Designing a minibinder for a Streptomyces single-stranded DNA-binding protein

The target, single-stranded DNA-binding protein from Streptomyces: MNETMVTVVGNVATTPVYRELPTGPVARFRLAVPTRKYDRVQNTWSDGHTNFFTVWAWRALGTNVQGSVSVGEPVIVQGRLRVRDEERGGQHWTSADIEAVVVGHDLSRGTAAFRRVLKANPALTEPALREPALREPAAERDGEPSPVGR

The starting binder, a helical protein of 92 residues: DHELERLAQGLLDKIANLPHMDKEQRKEFFSMLFDLYGEVKPEGGREIVIEYSKMYLQLLEYMIKNLAKSEEQKNSAKQAYEILKDFLEKLQ

This is the structural model for those sequences.
């Protein structure tokens, strides 16, 4: 399997659009990934061009993305890259898409509040079994908003 | 839908002939147009093209506010915004 897996860090550039397709729910948004370039004349870093990706989030990830991110927010996206090149109308077109596996807020640039997904169930209770992972070190990494991680 | 495809080709032609478009703007505007044009053919094509057009209006707005570095870049993006907005109004 020769999938191209990428991890990109950028800003949400459009409000996620949610659709229920025959293949399942999907959310879709544009991600802006700025680059930096070195200016040899001034020996400084400056803004370069910005790469844009379309992020596709399927099924439960799509629902969670729709409820979790807004334009401008810093995010990290990991997923499968798809690049399409076509020529139409005398112009060469290139698009870059990411089928997301993970989308999260970039906590190096702000804070986020975690909320466990609740089903539309009359009980409206969280699963009781979240606690089995408390013996894992990851519990220290989760759950607290912090001013800045070291 | 031949009418939708013809409108989309007109959109492409208008964006392609914008003055003062630099190389980076050309790449981004034509990537946007490819996504719109690719959606012209699908089932329920008009509704999906409307949704993509709204998404790309937000993208152009984001670019104007956050990425444009010169008045020429800003004006080119504003012109693209107005052209896409007019296209969307014809669909609605």
């Amino acid at each position: 399997m020769n999938e191209t897996m990428v991890t990109v860090v950028g800003n949400v550039a459009t409000t996620p659009v949610y659709r229920e397709l025959p293949t399942g729910p999907v959310a879709r948004f544009r991600l802006a990934v700025p680059t930096r370039k070195y200016d040899r004349v001034q020996n400084t870093w400056s803004d370069g061009h910005t790469n844009f990706f379309t992020v596709w989030a399927w099924r439960a990830l799509g629902t969670n993305v729709q409820g979790s991110v807004s334009v401008g927010e810093p995010v990290i996206v990991q997923g499968r890259l798809r690049v399409r090149d076509e020529e139409r109308g005398g112009q060469h077109w290139t698009s870059a898409d990411i089928e997301a596996v993970v989308v999260g807020h970039d906590l190096s640039r702000g804070t986020a509040a975690f909320r466990r997904v609740l089903k539309a169930n009359p009980a409206l209770t969280e699963p009781a079994l979240r606690e089995p992972a408390l013996r894992e070190p990851a519990a220290e990494r989760d759950g607290e908003p912090s001013p800045v991680g070291r | 839908d031949h009418e939708l495809e013809r409108l989309a080709q007109g959109l492409l032609d208008k964006i392609a002939n914008l003055p003062h478009m630099d190389k980076e703007q050309r790449k981004e505007f034509f990537s946007m147009l490819f996504d719109l044009y690719g959606e012209v053919k699908p089932e329920g094509g008009r509704e999906i093209v409307i949704e993509y057009s709204k998404m790309y209006l937000q993208l152009l707005e984001y670019m104007i506010k956050n990425l444009a570095k010169s008045e020429e870049q800003k004006n080119s993006a504003k012109q693209a915004y107005e052209i896409l907005k007019d296209f969307l109004e014809k669909l609605q």

The site lies mostly on the target's strands, where arginines (Arg28, Arg30, Arg84, Arg88) mix with aromatic residues (Phe52, Trp93) and acids (Glu86, Asp97). The starting binder meets it with its second and third helices. Every structure and effect on binding here is a computed estimate, and nothing has been measured. Each design is compared with the parent sequence, meaning the best so far. Substitutions are always in the binder, and target residues are marked as such.

Does lysine in place of Leu11 strengthen binding? No, predicted binding gets weaker. Leu11, in the first helix, has no stable contact with the target, and with lysine the model cannot place the binder reliably. No lost contact explains this, though a positive charge may be unwelcome near the target's arginines in this arrangement.

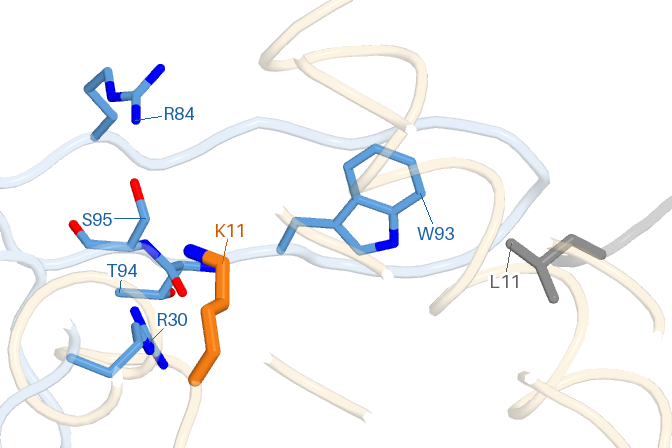
Lysine (orange) in place of Leu11 (gray), overlaid on the parent pose, with target residues in blue, including Arg30, Arg84 and Trp93. Each close-up shows one of several predicted models, with close polar atoms joined by dashes; the text goes by what most predictions agree on, which may be fewer bonds.

What would you expect glutamate in place of Asp35 to do? It probably weakens binding. Asp35, in the second helix, forms a salt bridge with target Arg84, whereas the variant has no dependable binding arrangement. Glutamate keeps the charge but is one carbon longer, which suggests that reach matters here.

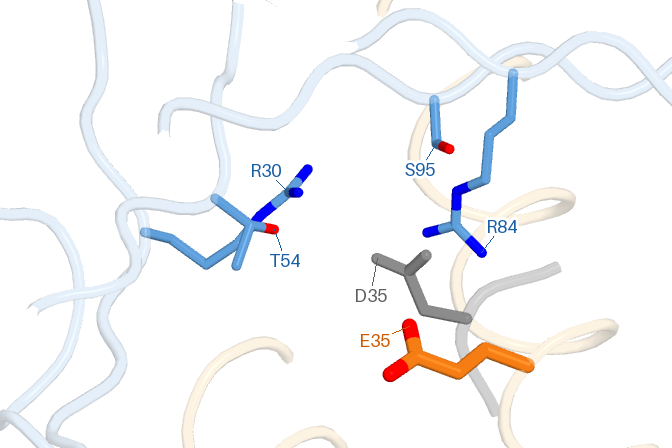
Glutamate in place of Asp35, overlaid on the parent pose, with target Arg30 and Arg84.

What does glutamine in place of Leu59 do to affinity? It raises predicted affinity greatly. In the third helix, leucine rests against target Thr14, Arg30 and Phe52. Glutamine still touches that phenylalanine and hydrogen-bonds to the arginine, so its polar tip plausibly suits this mixed patch better.

The binder also shifts. Gln9 gains a hydrogen bond to target Asp97, and Asp13 and Glu51 form salt bridges with target Arg30 and Arg28, respectively, while the second helix gives up contacts with target His49, Phe52 and Gln91. This design becomes the parent sequence.

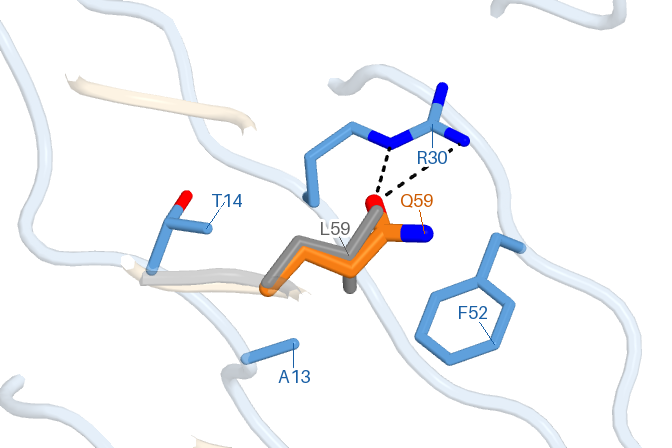
Glutamine in place of Leu59, with target Thr14, Arg30 and Phe52.

How does glutamine in place of Asn17 alter recognition of the target? Predicted recognition is essentially unchanged. Neither amide makes a lasting contact from this first-helix position. Binder Arg6 comes near target Arg82, a like charge, at no evident cost. The parent sequence stays.

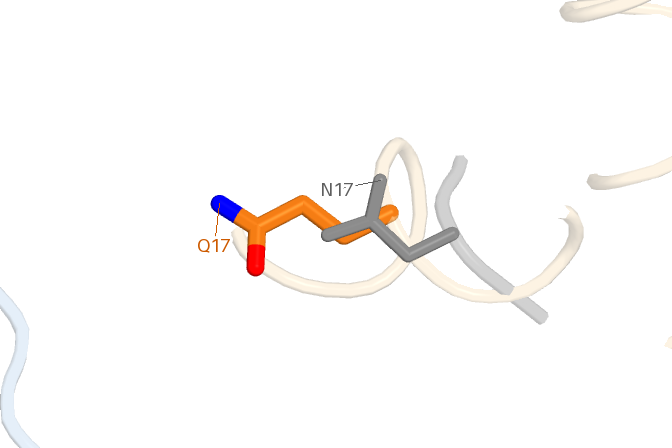
Glutamine in place of Asn17, with no target residue close enough to draw.

Suppose alanine replaces Leu7, lysine replaces Leu11 and aspartate replaces Tyr56. Would this be a poorer binder? No, it is predicted to be a better one. In the third helix, Tyr56 lies against target Arg30 and hydrogen-bonds to it, while aspartate makes a salt bridge with it. Lys11 keeps the contact that leucine now has with target Trp93, despite sitting near the positive Arg30. Position 7 only grazes the target before and after.

The binder shifts again. Leu12 gains contact with target Phe52, Lys14 with target Gln91 and Phe29 with target Trp93, while Gln9 and Asp13 lose their partners. This comparison cannot divide the credit, but it shows that lysine at 11, unfavorable earlier, can be accommodated in a different setting. All three substitutions enter the parent sequence.

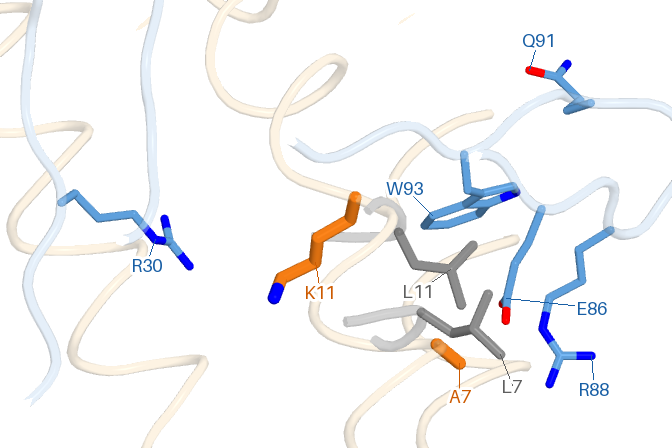
Alanine in place of Leu7 and lysine in place of Leu11, with target Arg30, Glu86, Arg88 and Trp93.

Is the design with isoleucine in place of Phe30 better, worse or the same? Its predicted binding is worse. Neither side chain at this second-helix position holds a contact with the target, so the interface offers no explanation. The ring may help support the binder's own fold.

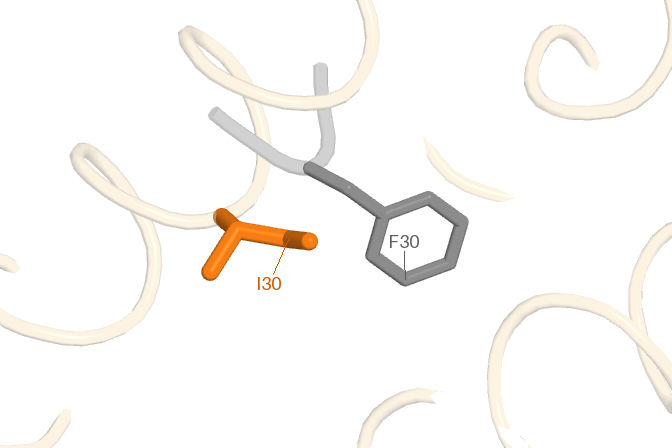
Isoleucine in place of Phe30, with the parent overlaid on the new pose and no target residue close enough to draw.

Does tyrosine in place of Asp56 strengthen binding? No, predicted binding gets much weaker. The salt bridge with target Arg30 gives way to a hydrogen bond and packing. The binder moves, with Lys11 leaving target Trp93 and Leu12 leaving target Phe52. This single reversal shows that aspartate matters in this parent, presumably because it offsets the arginine's charge, perhaps also making Lys11 easier to accommodate.

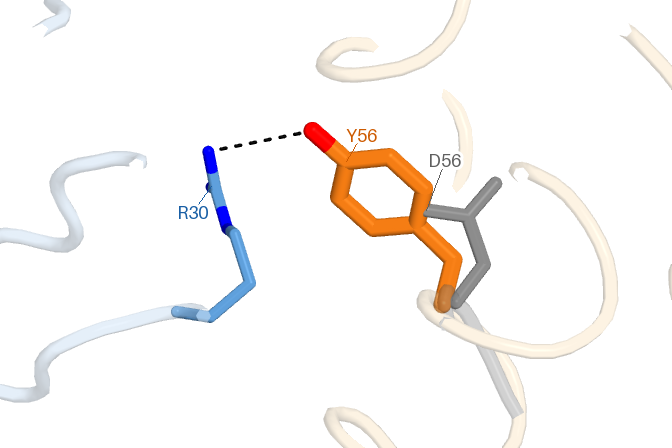
Tyrosine in place of Asp56, with target Arg30.

What would you expect from glutamine in place of Met63? Binding probably weakens. Both side chains reach target Phe52 from the third helix, but Lys14 loses its hydrogen bond to target Gln91 and Glu51 its contact with target Val17. Nonpolar methionine is likely the better partner for this part of the ring.

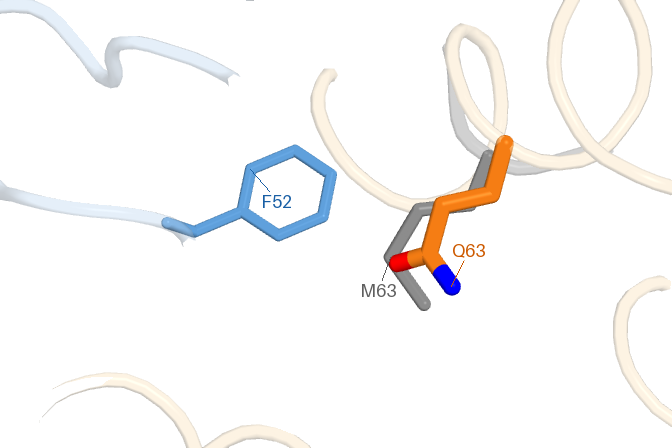
Glutamine in place of Met63, with target Phe52.

What happens to affinity with glutamine in place of Asn17, lysine in place of Ser31 and glutamine in place of Met63? Predicted affinity falls. Positions 17 and 31 stay clear of the target. Gln63 touches target Phe52 as methionine does, and Lys14 again loses its hydrogen bond. The result resembles that of Gln63 alone, with no sign of rescue by the other two.

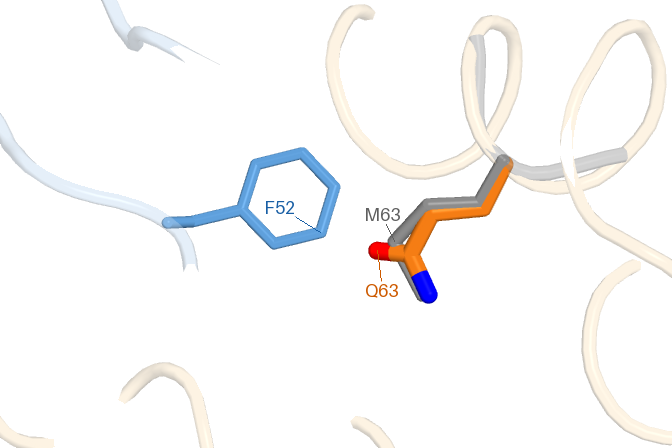
Glutamine in place of Met63 in the triple variant, with target Phe52.

How does isoleucine in place of Ala7 alter recognition? Predicted recognition improves. Alanine only brushes target Glu86 and Arg88, whereas isoleucine settles against target Arg88 and Trp93. Binder Glu3 also gains a salt bridge with that arginine. The larger, branched side chain seems to fill space between the first helix and the target. Ile7 joins the parent sequence.

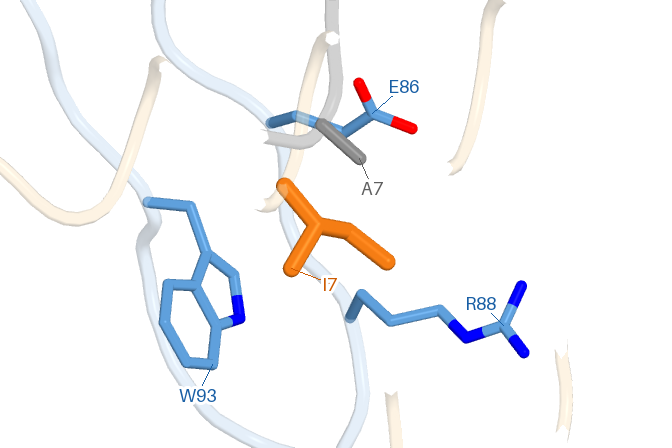
Isoleucine in place of Ala7, with target Glu86, Arg88 and Trp93.

Suppose glutamate stands in place of Pro19. Would this be a poorer binder? Yes, a much poorer one in the prediction. Neither residue has a stable target contact, so the contacts leave this unexplained. Proline restricts the backbone and may help shape the end of the first helix.

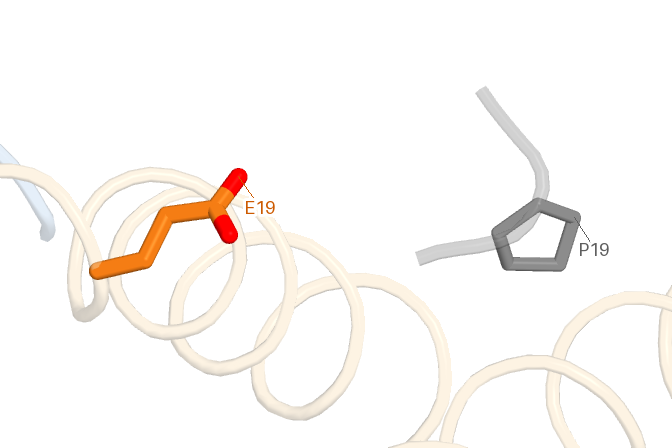
Glutamate in place of Pro19, with the parent overlaid on the new pose and no target residue close enough to draw.

Is a design with tyrosine in place of Ala16, glutamine in place of Leu36 and asparagine in place of Gln59 better, worse or the same? It is predicted to bind far worse, with no reliable placement on the target. In the parent, Ala16 and Gln59 touch target Phe52, Gln59 hydrogen-bonds to target Arg30, and Leu36 lies against target Arg88 and Trp93. Crowding at 16, polarity at 36 and shorter reach at 59 are all possible causes.

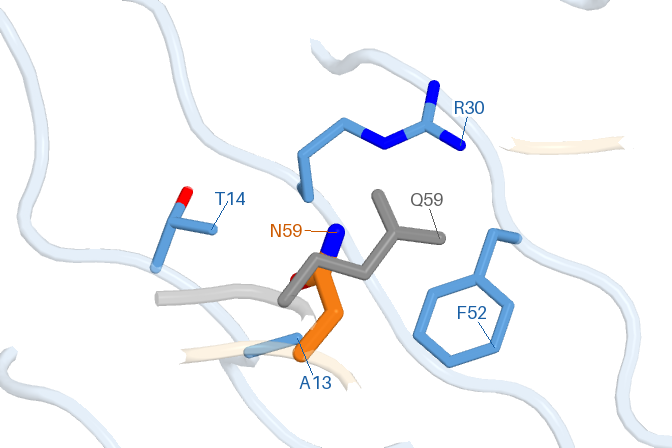
Asparagine in place of Gln59, with target Thr14, Arg30 and Phe52.

Do valine in place of Leu12, glutamine in place of Asp56 and leucine in place of Gln59 strengthen binding? No, predicted binding gets far weaker, and no convincing complex forms. All three parent residues meet target Arg30, through packing, a salt bridge and a hydrogen bond, respectively. The substitutions shorten the first, neutralize the second and remove the amide of the third, so none can be blamed alone.

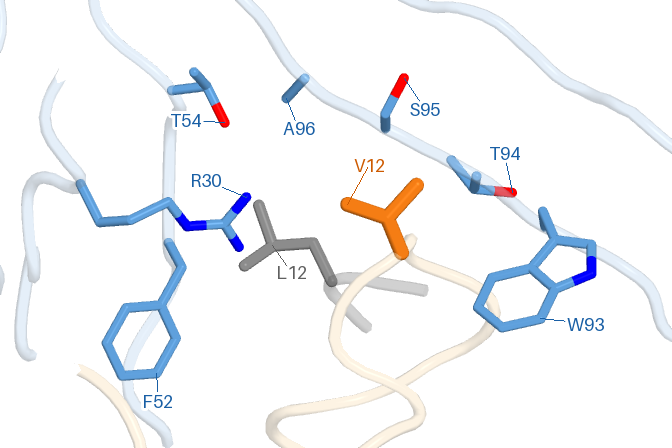
Valine in place of Leu12, with target Arg30, Phe52 and Thr54.

What would you expect glutamine in place of Leu12 to do by itself? It probably weakens binding severely. Leucine nestles against target Arg30, Phe52 and Phe53, and with glutamine the binder's position becomes uncertain. This spot appears to need a nonpolar side chain, since an amide would be costly to bury beside aromatic residues.

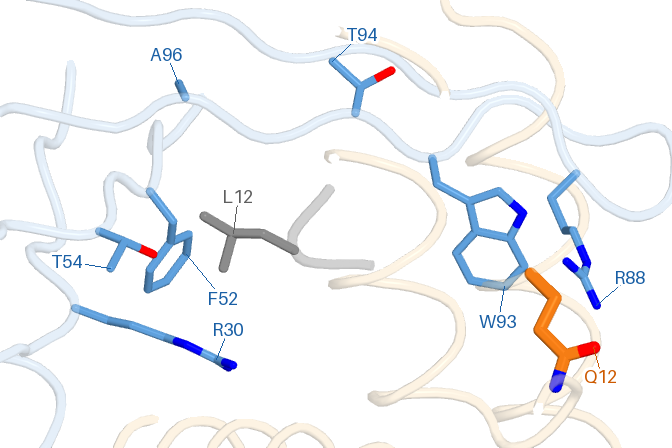
Glutamine in place of Leu12, overlaid on the parent pose, with target Arg30, Phe52 and Thr54.

What does aspartate in place of Glu3 do to affinity? It lowers predicted affinity. Glutamate forms a salt bridge with target Arg88 despite the nearby target Glu86, and aspartate, apparently too short, holds no contact. The third helix gains some packing, but Glu5 loses its salt bridge with target Arg19 and Gly10 its backbone hydrogen bond with target Thr94.

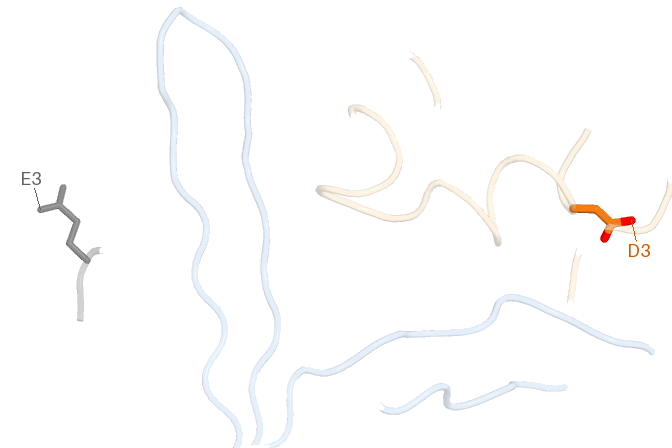
Aspartate in place of Glu3, with the parent overlaid on the new pose and no target residue close enough to draw.

How is recognition altered by histidine in place of Gln9, tyrosine in place of Asp56 and lysine in place of Glu89? Predicted recognition worsens. Gln9 only skims the target, while histidine touches target Ser95 and hydrogen-bonds to target Asp97. Tyr56 rests on target Arg30 without a salt bridge, although Asp13 gains one, and Gly10 loses its backbone bond. Position 89, in the fourth helix, makes no contact either way. Losing Asp56 is a plausible cause, given the earlier reversal, but is not isolated here.

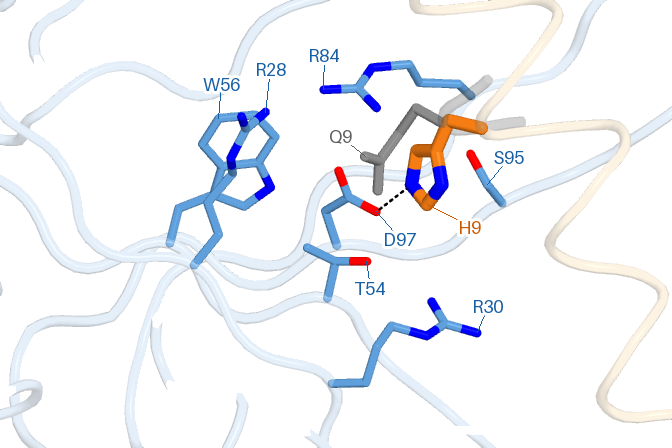
Histidine in place of Gln9, with target Thr54, Ser95 and Asp97.

Suppose histidine replaces Gln9, glutamine replaces Asn17 and glutamate replaces Pro19. Would this be a poorer binder? Yes, it is predicted to be poorer. His9 hydrogen-bonds to target Thr54 and Asp97, and the other two new residues just graze target His49. Asp13 pairs with target Arg30, but Gly10 loses its backbone bond and Lys11 leaves target Trp93. The decline is milder than with Glu19 alone, so the accompanying substitutions may partly compensate.

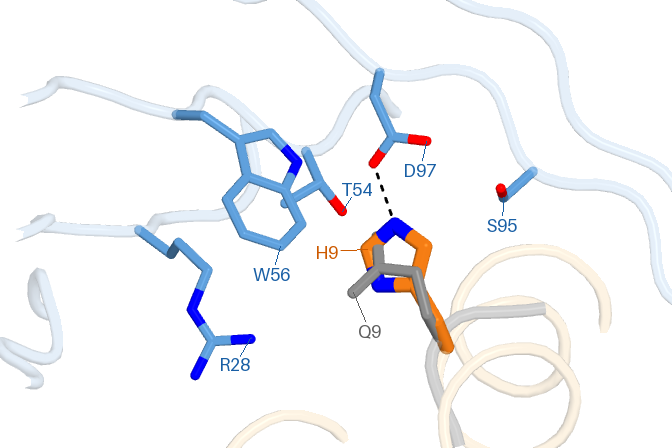
Histidine in place of Gln9, with target Arg28, Thr54, Ser95 and Asp97.

Is the design with proline in place of Ala16 better, worse or the same? Its predicted binding is far worse. Alanine sits against target Phe52, and the proline variant finds no trustworthy pose. Proline cannot donate a backbone hydrogen bond and probably distorts the first helix where it meets the ring.

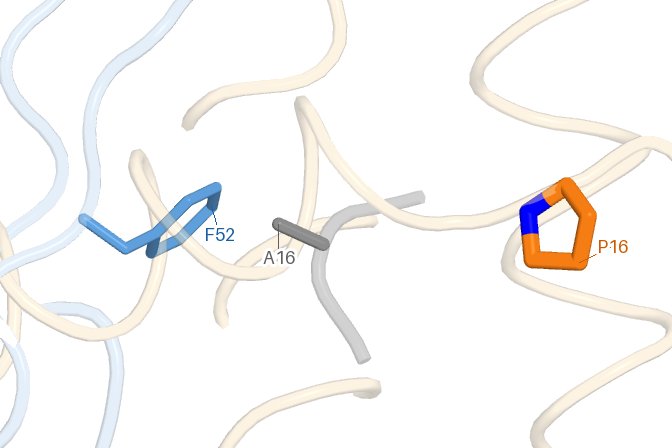
Proline in place of Ala16, overlaid on the parent pose, with target Phe52.

The best design overall carries Ile7, Lys11, Asp56 and Gln59. It is predicted to bind far better than the starting binder, with a confidently modelled interface.

Its sequence: DHELERIAQGKLDKIANLPHMDKEQRKEFFSMLFDLYGEVKPEGGREIVIEYSKMDLQQLEYMIKNLAKSEEQKNSAKQAYEILKDFLEKLQ

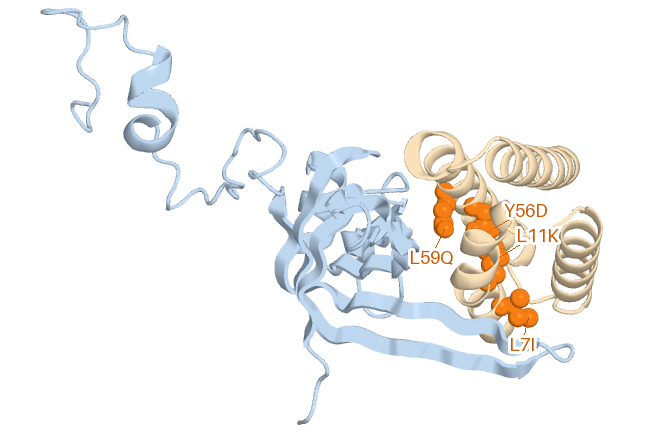
The final complex, with the target pale blue, the binder pale orange and side chains that differ from the start as orange spheres.

The predictions favor meeting target Arg30 with an acid at binder position 56 and glutamine at 59. Around target Phe52 they favor nonpolar side chains at 12 and 63, with helix-friendly alanine at 16. Toward target Arg88 and Trp93 they favor isoleucine over alanine at 7, and at 3 the longer glutamate to reach the arginine.

Other contacts support the modelled interface but have not been tested singly in it. Binder Lys11, Phe29, Met32, Leu33 and Leu36 surround target Trp93, Glu5 and Glu51 pair with target Arg19 and Arg28, and Gly10 bonds to the backbone of target Thr94.

The predictions argue against glutamine at 12 or 63, tyrosine at 56, proline at 16 and a shortened acid at 3. They also favor keeping binder Pro19 and Phe30, a reminder that a residue can matter without touching the target.